Designing a minibinder against replication factor C subunit 3

The target is replication factor C subunit 3 from Neoptera, possibly a single domain of it.

Target sequence: MRYPFTPDQPLPEQDWLKYLQGTANIIVKEQSPQTLLQVRERLYELLTRGCPPGHIFKHLTVELVRNCCDVQLKMDVVGWAAMFDHRMQQGSKAIIHLEAFVARFMCIYKKFMEDNLVGMEDMTDMF

Starting binder sequence: MSKNDKKISAEEFDKIIEKMPNYSNSVKLRALLYLYEIYGDPKKVKKLEKALDKASKVKNLSEEKREKLDKKMQKVIDEIKKEQ

Co-folded model of the target and the binder:
């Protein structure tokens, strides 16, 4: 029998942050069901490696909002993040709330981007 | 030129508070926590974290205690608005 590998250890905080930055980039690149499944797998990996769920929520939200230049979009994302994080803190399974937040973000982000690409304008002036 | 965007504008603050009229004060505090984390204001982050932690410890909950806690949270929101 081979000697065992080094025991699994929690990811260093710098690696969590880079992983979450990469996850945020995946989310903003494509808002599809396939992408949501990929993102869920990434978030579940963080949870199984012992990343605190509140830290995942906070840092994922920060990275997503950095991709939102519109003030209204930014405030919408922050509001939904706060609501889902609050529900998670009440003792529910973290992955359910993280996935729900990502799905909600994808919906509002995709609609925002489609409205701006089609009309060359913000959401208040649909064309 | 956005290097010193360390302060939340009054517009951004009001949008968080007023955009979510059906949200509880604990959700509003958490939204403010995220905003001040994004803008890099560690003093306000600590103040908001302390208020949220204190709120999470009050779990057996007569309506009187819930209302008192809600008023305390509203006071923190009002104080932060005053400080920006």

All structures and outcomes described here are predicted by a model and remain unverified by experiment.

1. Q: Binder Asp53, in helix 3, has no steady contact with the target. What does Asp53→Glu do? A: Predicted binding is essentially unchanged, and the starting design remains the parent sequence. Glu53 also makes no lasting contact, although binder Glu12 now touches target Val71. Keeping the same charge away from the interface probably matters little.

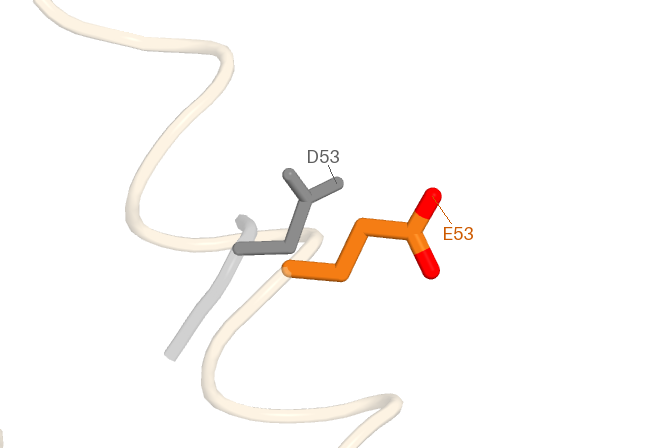
Asp53→Glu, with no target residue near enough to draw; close-ups show old side chains in gray, new ones in orange and target residues in blue. Here and below, any dashes link polar atoms that lie close in one sampled model; the text goes by what most predictions agree on, which may be fewer bonds.

2. Q: Binder Arg30, in helix 2, lies against target Ala82, Asp85 and His86 and forms a salt bridge with Asp85. How does Arg30→Leu fare? A: The mutant is far inferior by the score and is dropped. The model cannot place it reliably on the target. Leucine offers hydrophobic packing but no charge, so the missing salt bridge is a likely cause.

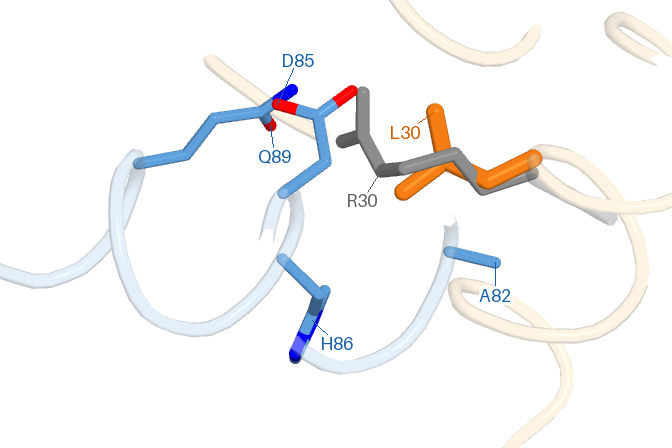
Arg30→Leu, with target Ala82, Asp85, His86 and Gln89.

3. Q: What about Arg30→Glu, at the same position facing target Ala82, Asp85 and His86? A: Predicted binding is again greatly reduced, and Arg30 stays. No dependable binding arrangement emerges. Glutamate could repel Asp85, but the neutral leucine also fares badly, which suggests that the positive side chain itself is needed.

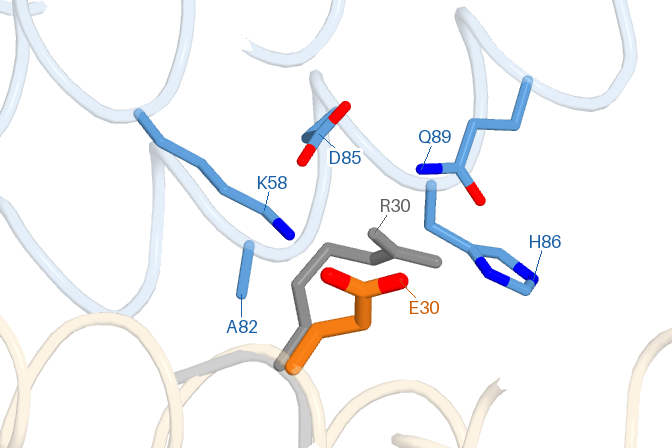
Arg30→Glu, with target Lys58, Ala82, Asp85, His86 and Gln89.

4. Q: Binder Glu37, in helix 2, rests against target Lys58. What follows from Glu37→Phe? A: The mutation is predicted to stabilize the complex, and this mutant becomes the parent sequence. Phe37 touches target Lys58, His59 and Val62, while binder Tyr34 gains contact with target Phe57. The ring probably covers nonpolar surface, including the hydrocarbon stem of Lys58, that suits glutamate less well.

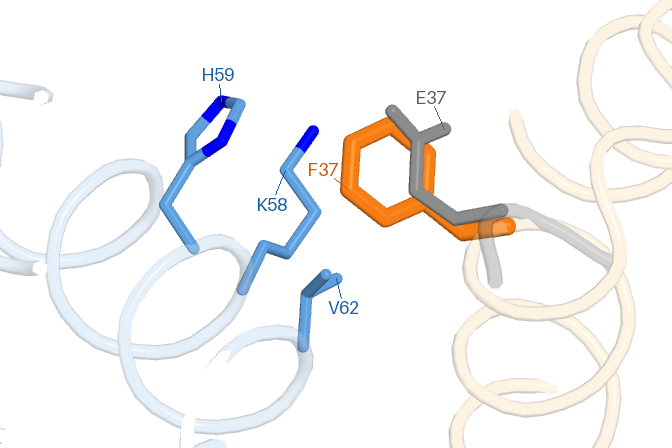
Glu37→Phe, with target Lys58, His59 and Val62.

5. Q: With binder Phe37 covering target Lys58, His59 and Val62, what is the effect of Phe37→Lys? A: This mutant is predicted to bind much worse, so Phe37 is retained. Its position on the target becomes uncertain. Lysine gives up the ring and brings a positive charge near Lys58, and repulsion may explain why it does so poorly where glutamate was tolerated.

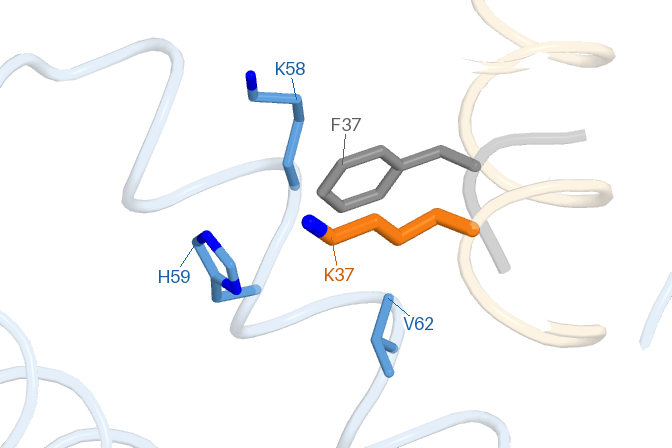
Phe37→Lys, with target Lys58, His59 and Val62.

6. Q: Binder Met20, in a loop, only grazes target Gly79, while Leu35 in helix 2 sits against target Met75. What happens with Met20→Gln + Leu35→Asp? A: The pair is predicted to destabilize the complex severely and is discarded. The model finds no trustworthy fit. Burying a charged aspartate against Met75 is plausibly costly, but its effect cannot be separated from that of Gln20.

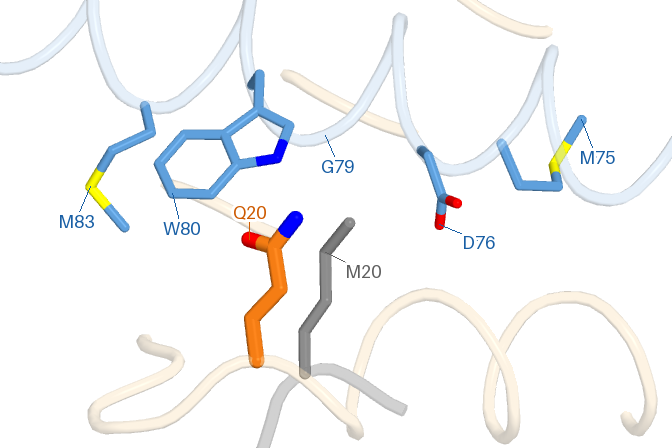
Met20→Gln, with the mutant laid onto the parent's pose beside target Met75, Asp76, Gly79, Trp80 and Met83.

7. Q: Binder Tyr34, in helix 2, contacts target Phe57, Lys58, Thr61, Ala81 and Asp85, and hydrogen-bonds to Asp85. How does Tyr34→His compare? A: Predicted binding is improved, and His34 joins Phe37 in the parent sequence. Histidine keeps the hydrogen bond and still touches Phe57, Lys58 and Ala81, while binder Arg30 now reaches target Gln89. The smaller ring may fit more comfortably while providing the same polar link.

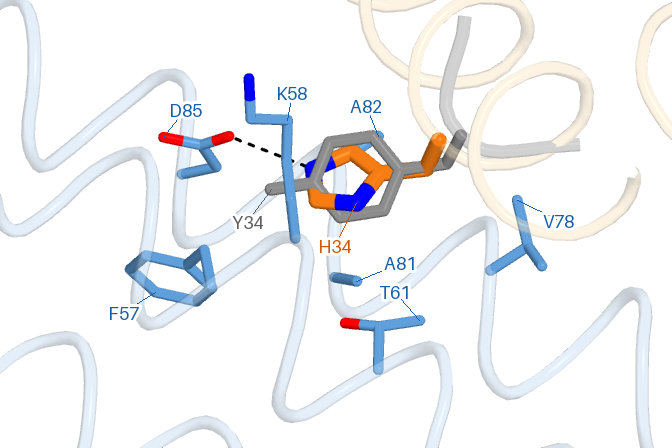
Tyr34→His, with target Phe57, Lys58, Thr61, Val78, Ala81, Ala82 and Asp85.

8. Q: Binder Lys3, in the N-terminal loop, has no persistent partner on the target. What comes of Lys3→Ser? A: The score is about the same, and the mutation is not kept. Ser3 has no steady partner either, so this position seems to contribute little.

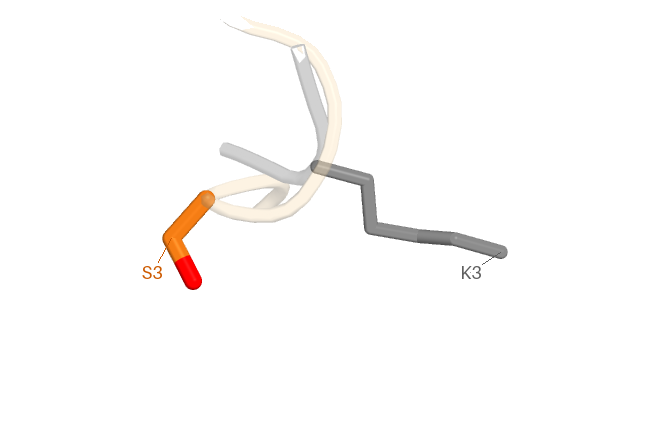
Lys3→Ser, with no target residue near enough to draw.

9. Q: In binder helix 1, Glu11 brushes target Val71, and Lys19 forms a salt bridge with target Asp76. What does Glu11→Leu + Lys19→Leu do? A: Predicted binding hardly moves, and the parent sequence stands. Leu11 makes no stable contact, and Leu19 lies against Met75 and Asp76. Either the salt bridge is worth little or the new packing offsets its loss.

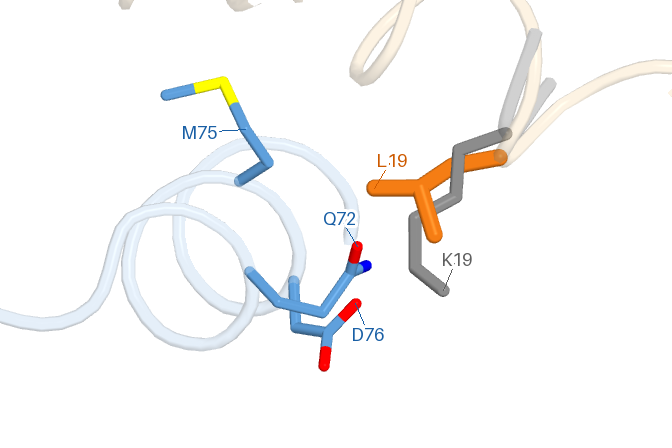
Lys19→Leu, with target Gln72, Met75 and Asp76.

10. Q: Binder His34 touches target Phe57, Lys58 and Ala81 and hydrogen-bonds to Asp85. How does His34→Gln fare? A: It is inferior by the score, so histidine remains. Gln34 hydrogen-bonds to the backbone of Lys58 and contacts Lys58, Thr61 and Val78, but no longer engages Phe57, Ala81 or Asp85. Tyrosine and histidine both combine a ring with a bond to Asp85, and the site appears to prefer that combination.

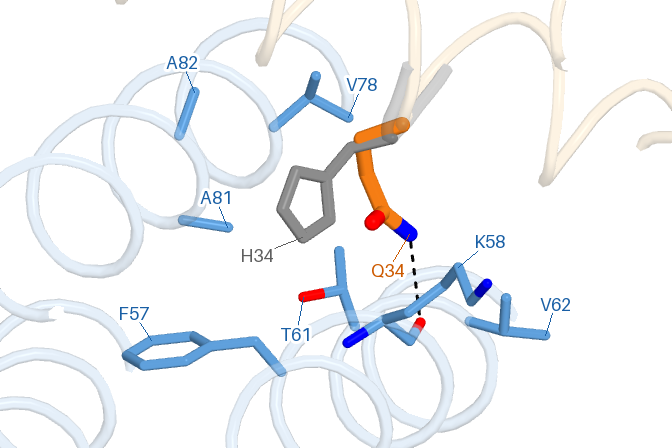
His34→Gln, with target Phe57, Lys58, Thr61, Val62, Val78, Ala81 and Ala82.

11. Q: In binder helix 1, Lys15 leans on target Val71 and Met75, and Lys19 pairs with target Asp76. What results from Lys15→Asn + Lys19→Arg? A: The mutant is predicted to bind about as well as the parent sequence, which is retained. Both new residues hydrogen-bond to target Gln72, Asn15 touches Met75, and Arg19 preserves the salt bridge. Binder Val27 loses contact with target Met83. Exposed hydrogen bonds may add little because water competes for the same partners.

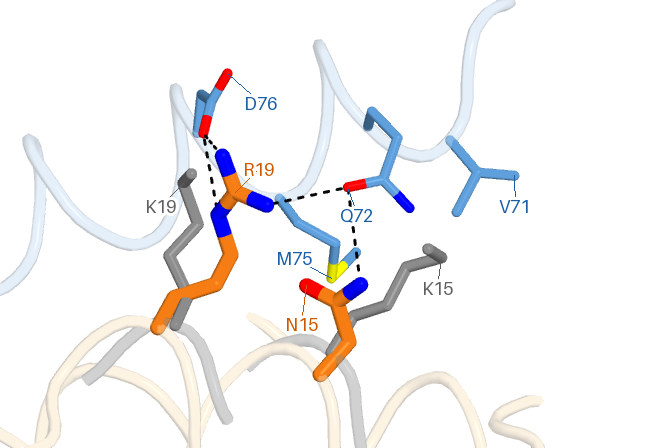
Lys15→Asn + Lys19→Arg, with target Val71, Gln72, Met75 and Asp76.

12. Q: Binder Ala31, in helix 2, lightly touches target Val78 and Ala82, while Ser56 in helix 3 has no steady target contact. What is the effect of Ala31→Gly + Ser56→Ala? A: The mutant is superior by the score and becomes the parent sequence. The contacts at the two positions are unchanged, but the binder shifts. Its Lys6 meets target Val71, and its Ile8 and Phe13 meet target Met75, while the Ile16 contact with Val78 and the Lys19 salt bridge to Asp76 disappear. Glycine may let helix 2 settle differently, and alanine may steady helix 3, but neither can be credited alone.

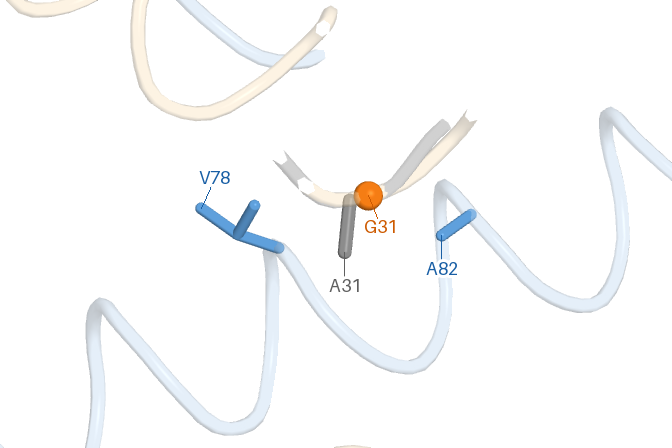
Ala31→Gly, with target Val78 and Ala82.

13. Q: Binder Lys3 has no steady target contact, and Ser26 in helix 2 just skims target His86. What follows from Lys3→Ser + Ser26→Val? A: Predicted binding is reduced, and neither mutation is kept. Val26 packs against His86 and the binder moves, with its Lys15 gaining target Gln72 and Met75 and its Ile16 regaining Val78. However, binder Lys6 leaves Val71, and Ile8 and Phe13 leave Met75, which may account for the decline. Ser3 still has no partner and was neutral in an earlier parent, so Val26 is the likelier, though unproven, cause.

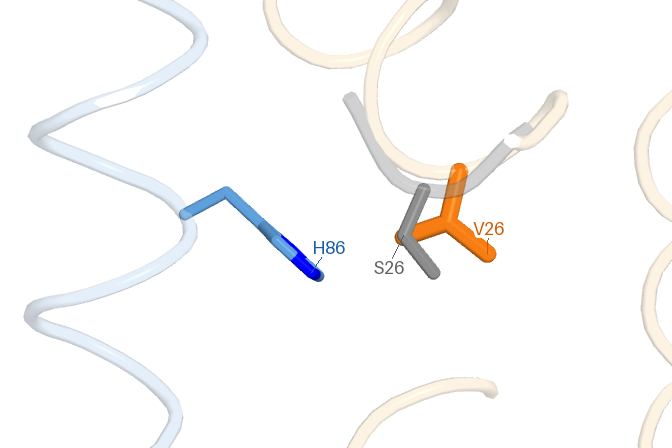
Ser26→Val, with target His86.

14. Q: In binder helix 1, Phe13 covers target Met75 and Val78, and Ile16 touches Met75. How does Phe13→Leu + Ile16→Leu compare? A: This pair is predicted to destabilize the complex and is set aside. Leu16 contacts Met75 and Val78, but Leu13 has no steady contact. As the binder shifts, its Lys19 touches Met75 and recovers the bridge to Asp76, while its Lys6, Ile8 and Met20 lose target Val71, Met75 and Trp80, respectively. The lost packing probably outweighs the salt bridge, though the two mutations share the responsibility in unknown proportion.

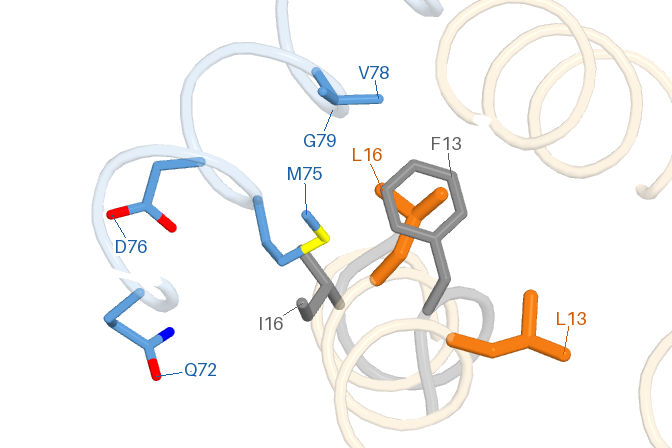
Phe13→Leu + Ile16→Leu, with target Gln72, Met75, Asp76, Val78 and Gly79.

15. Q: Binder Lys6, in the N-terminal loop, rests on target Val71. What does Lys6→Leu do? A: The mutant is predicted to bind worse, and Lys6 stays. Leu6 lies against target Lys74 and Met75 instead of Val71. The longer lysine may hold the loop in a more favorable place, but the contacts give no clear explanation.

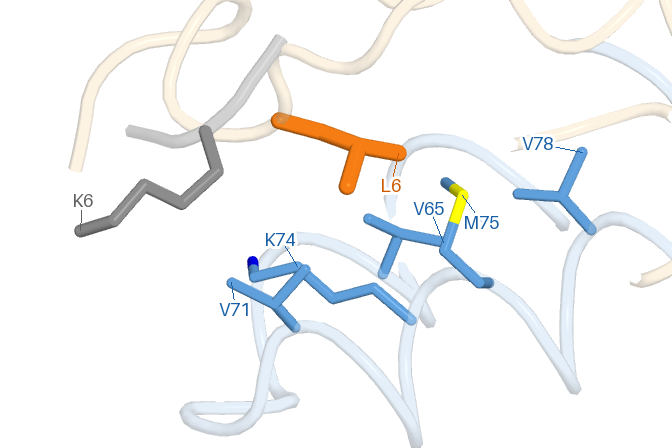
Lys6→Leu, with the parent binder laid onto the new pose beside target Val65, Val71, Lys74, Met75 and Val78.

16. Q: In the current parent sequence, neither Lys3 nor Lys15 holds a steady target contact. What happens with Lys3→Ser + Lys15→Ile? A: The result is inferior by the score and is not adopted. Ser3 stays free, Ile15 contacts target Met75, and the binder repositions. Its Glu12 touches Met75 and forms a salt bridge with target Lys74, and its Tyr23 hydrogen-bonds to the backbone of target Gly79. The contacts of binder Lys6 with Val71 and of Ile8 and Phe13 with Met75 vanish. Ile15 may compete for Met75, although it is not tested alone.

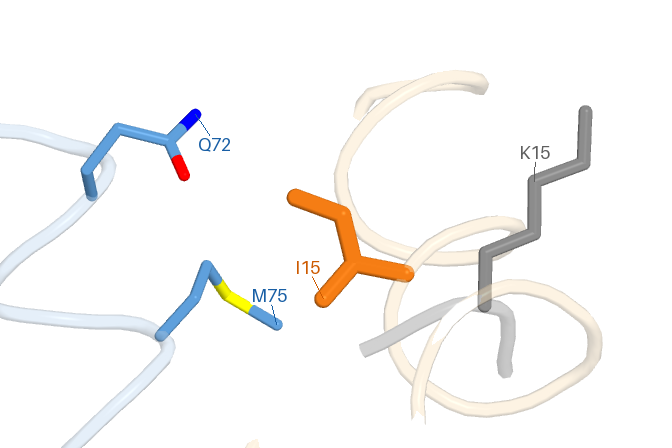
Lys15→Ile, with target Gln72 and Met75.

The best design overall is mutant 12, which carries Ala31→Gly + Tyr34→His + Glu37→Phe + Ser56→Ala. It is far superior to the starting design by the score, and its interface is predicted with confidence.

Final binder sequence: MSKNDKKISAEEFDKIIEKMPNYSNSVKLRGLLHLYFIYGDPKKVKKLEKALDKAAKVKNLSEEKREKLDKKMQKVIDEIKKEQ

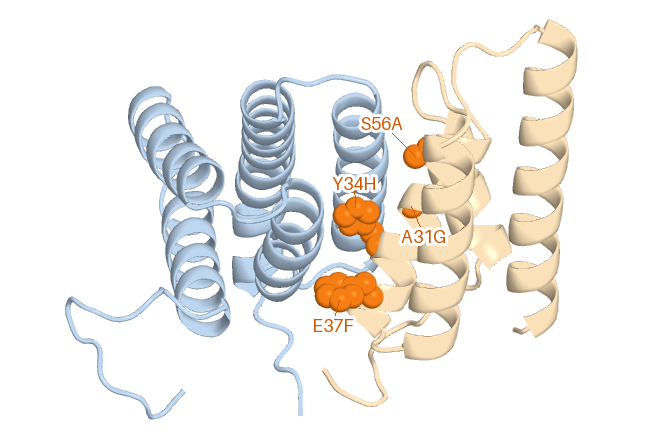
The whole final complex, with the target in pale blue, the binder in pale orange and side chains that differ from the start as orange spheres.

What does this target want from a binder? Along binder helix 2, the predictions favor arginine at position 30 facing target Asp85, a small hydrogen-bonding ring at 34 between target Phe57, Lys58 and Asp85, and an aromatic side chain at 37 over target Lys58, His59 and Val62. Gly31 and Ala56 are favored as a pair. Binder Val27 on target Ala82, Met83 and His86, and Ile38 on Val62 and Val65, add nonpolar contacts that no mutant tests.

Around target Met75, the predictions favor a hydrophobic cluster of binder Ile8, Phe13, Ile16 and Leu35, with Lys6 on target Val71 and Met20 near target Trp80. The salt bridge to target Asp76 appears dispensable. The predictions argue against leucine or glutamate at binder position 30, glutamine at 34, lysine at 37, and the combination of Gln20 with Asp35. They also disfavor new contacts that come at the expense of the packing on target Val71 and Met75.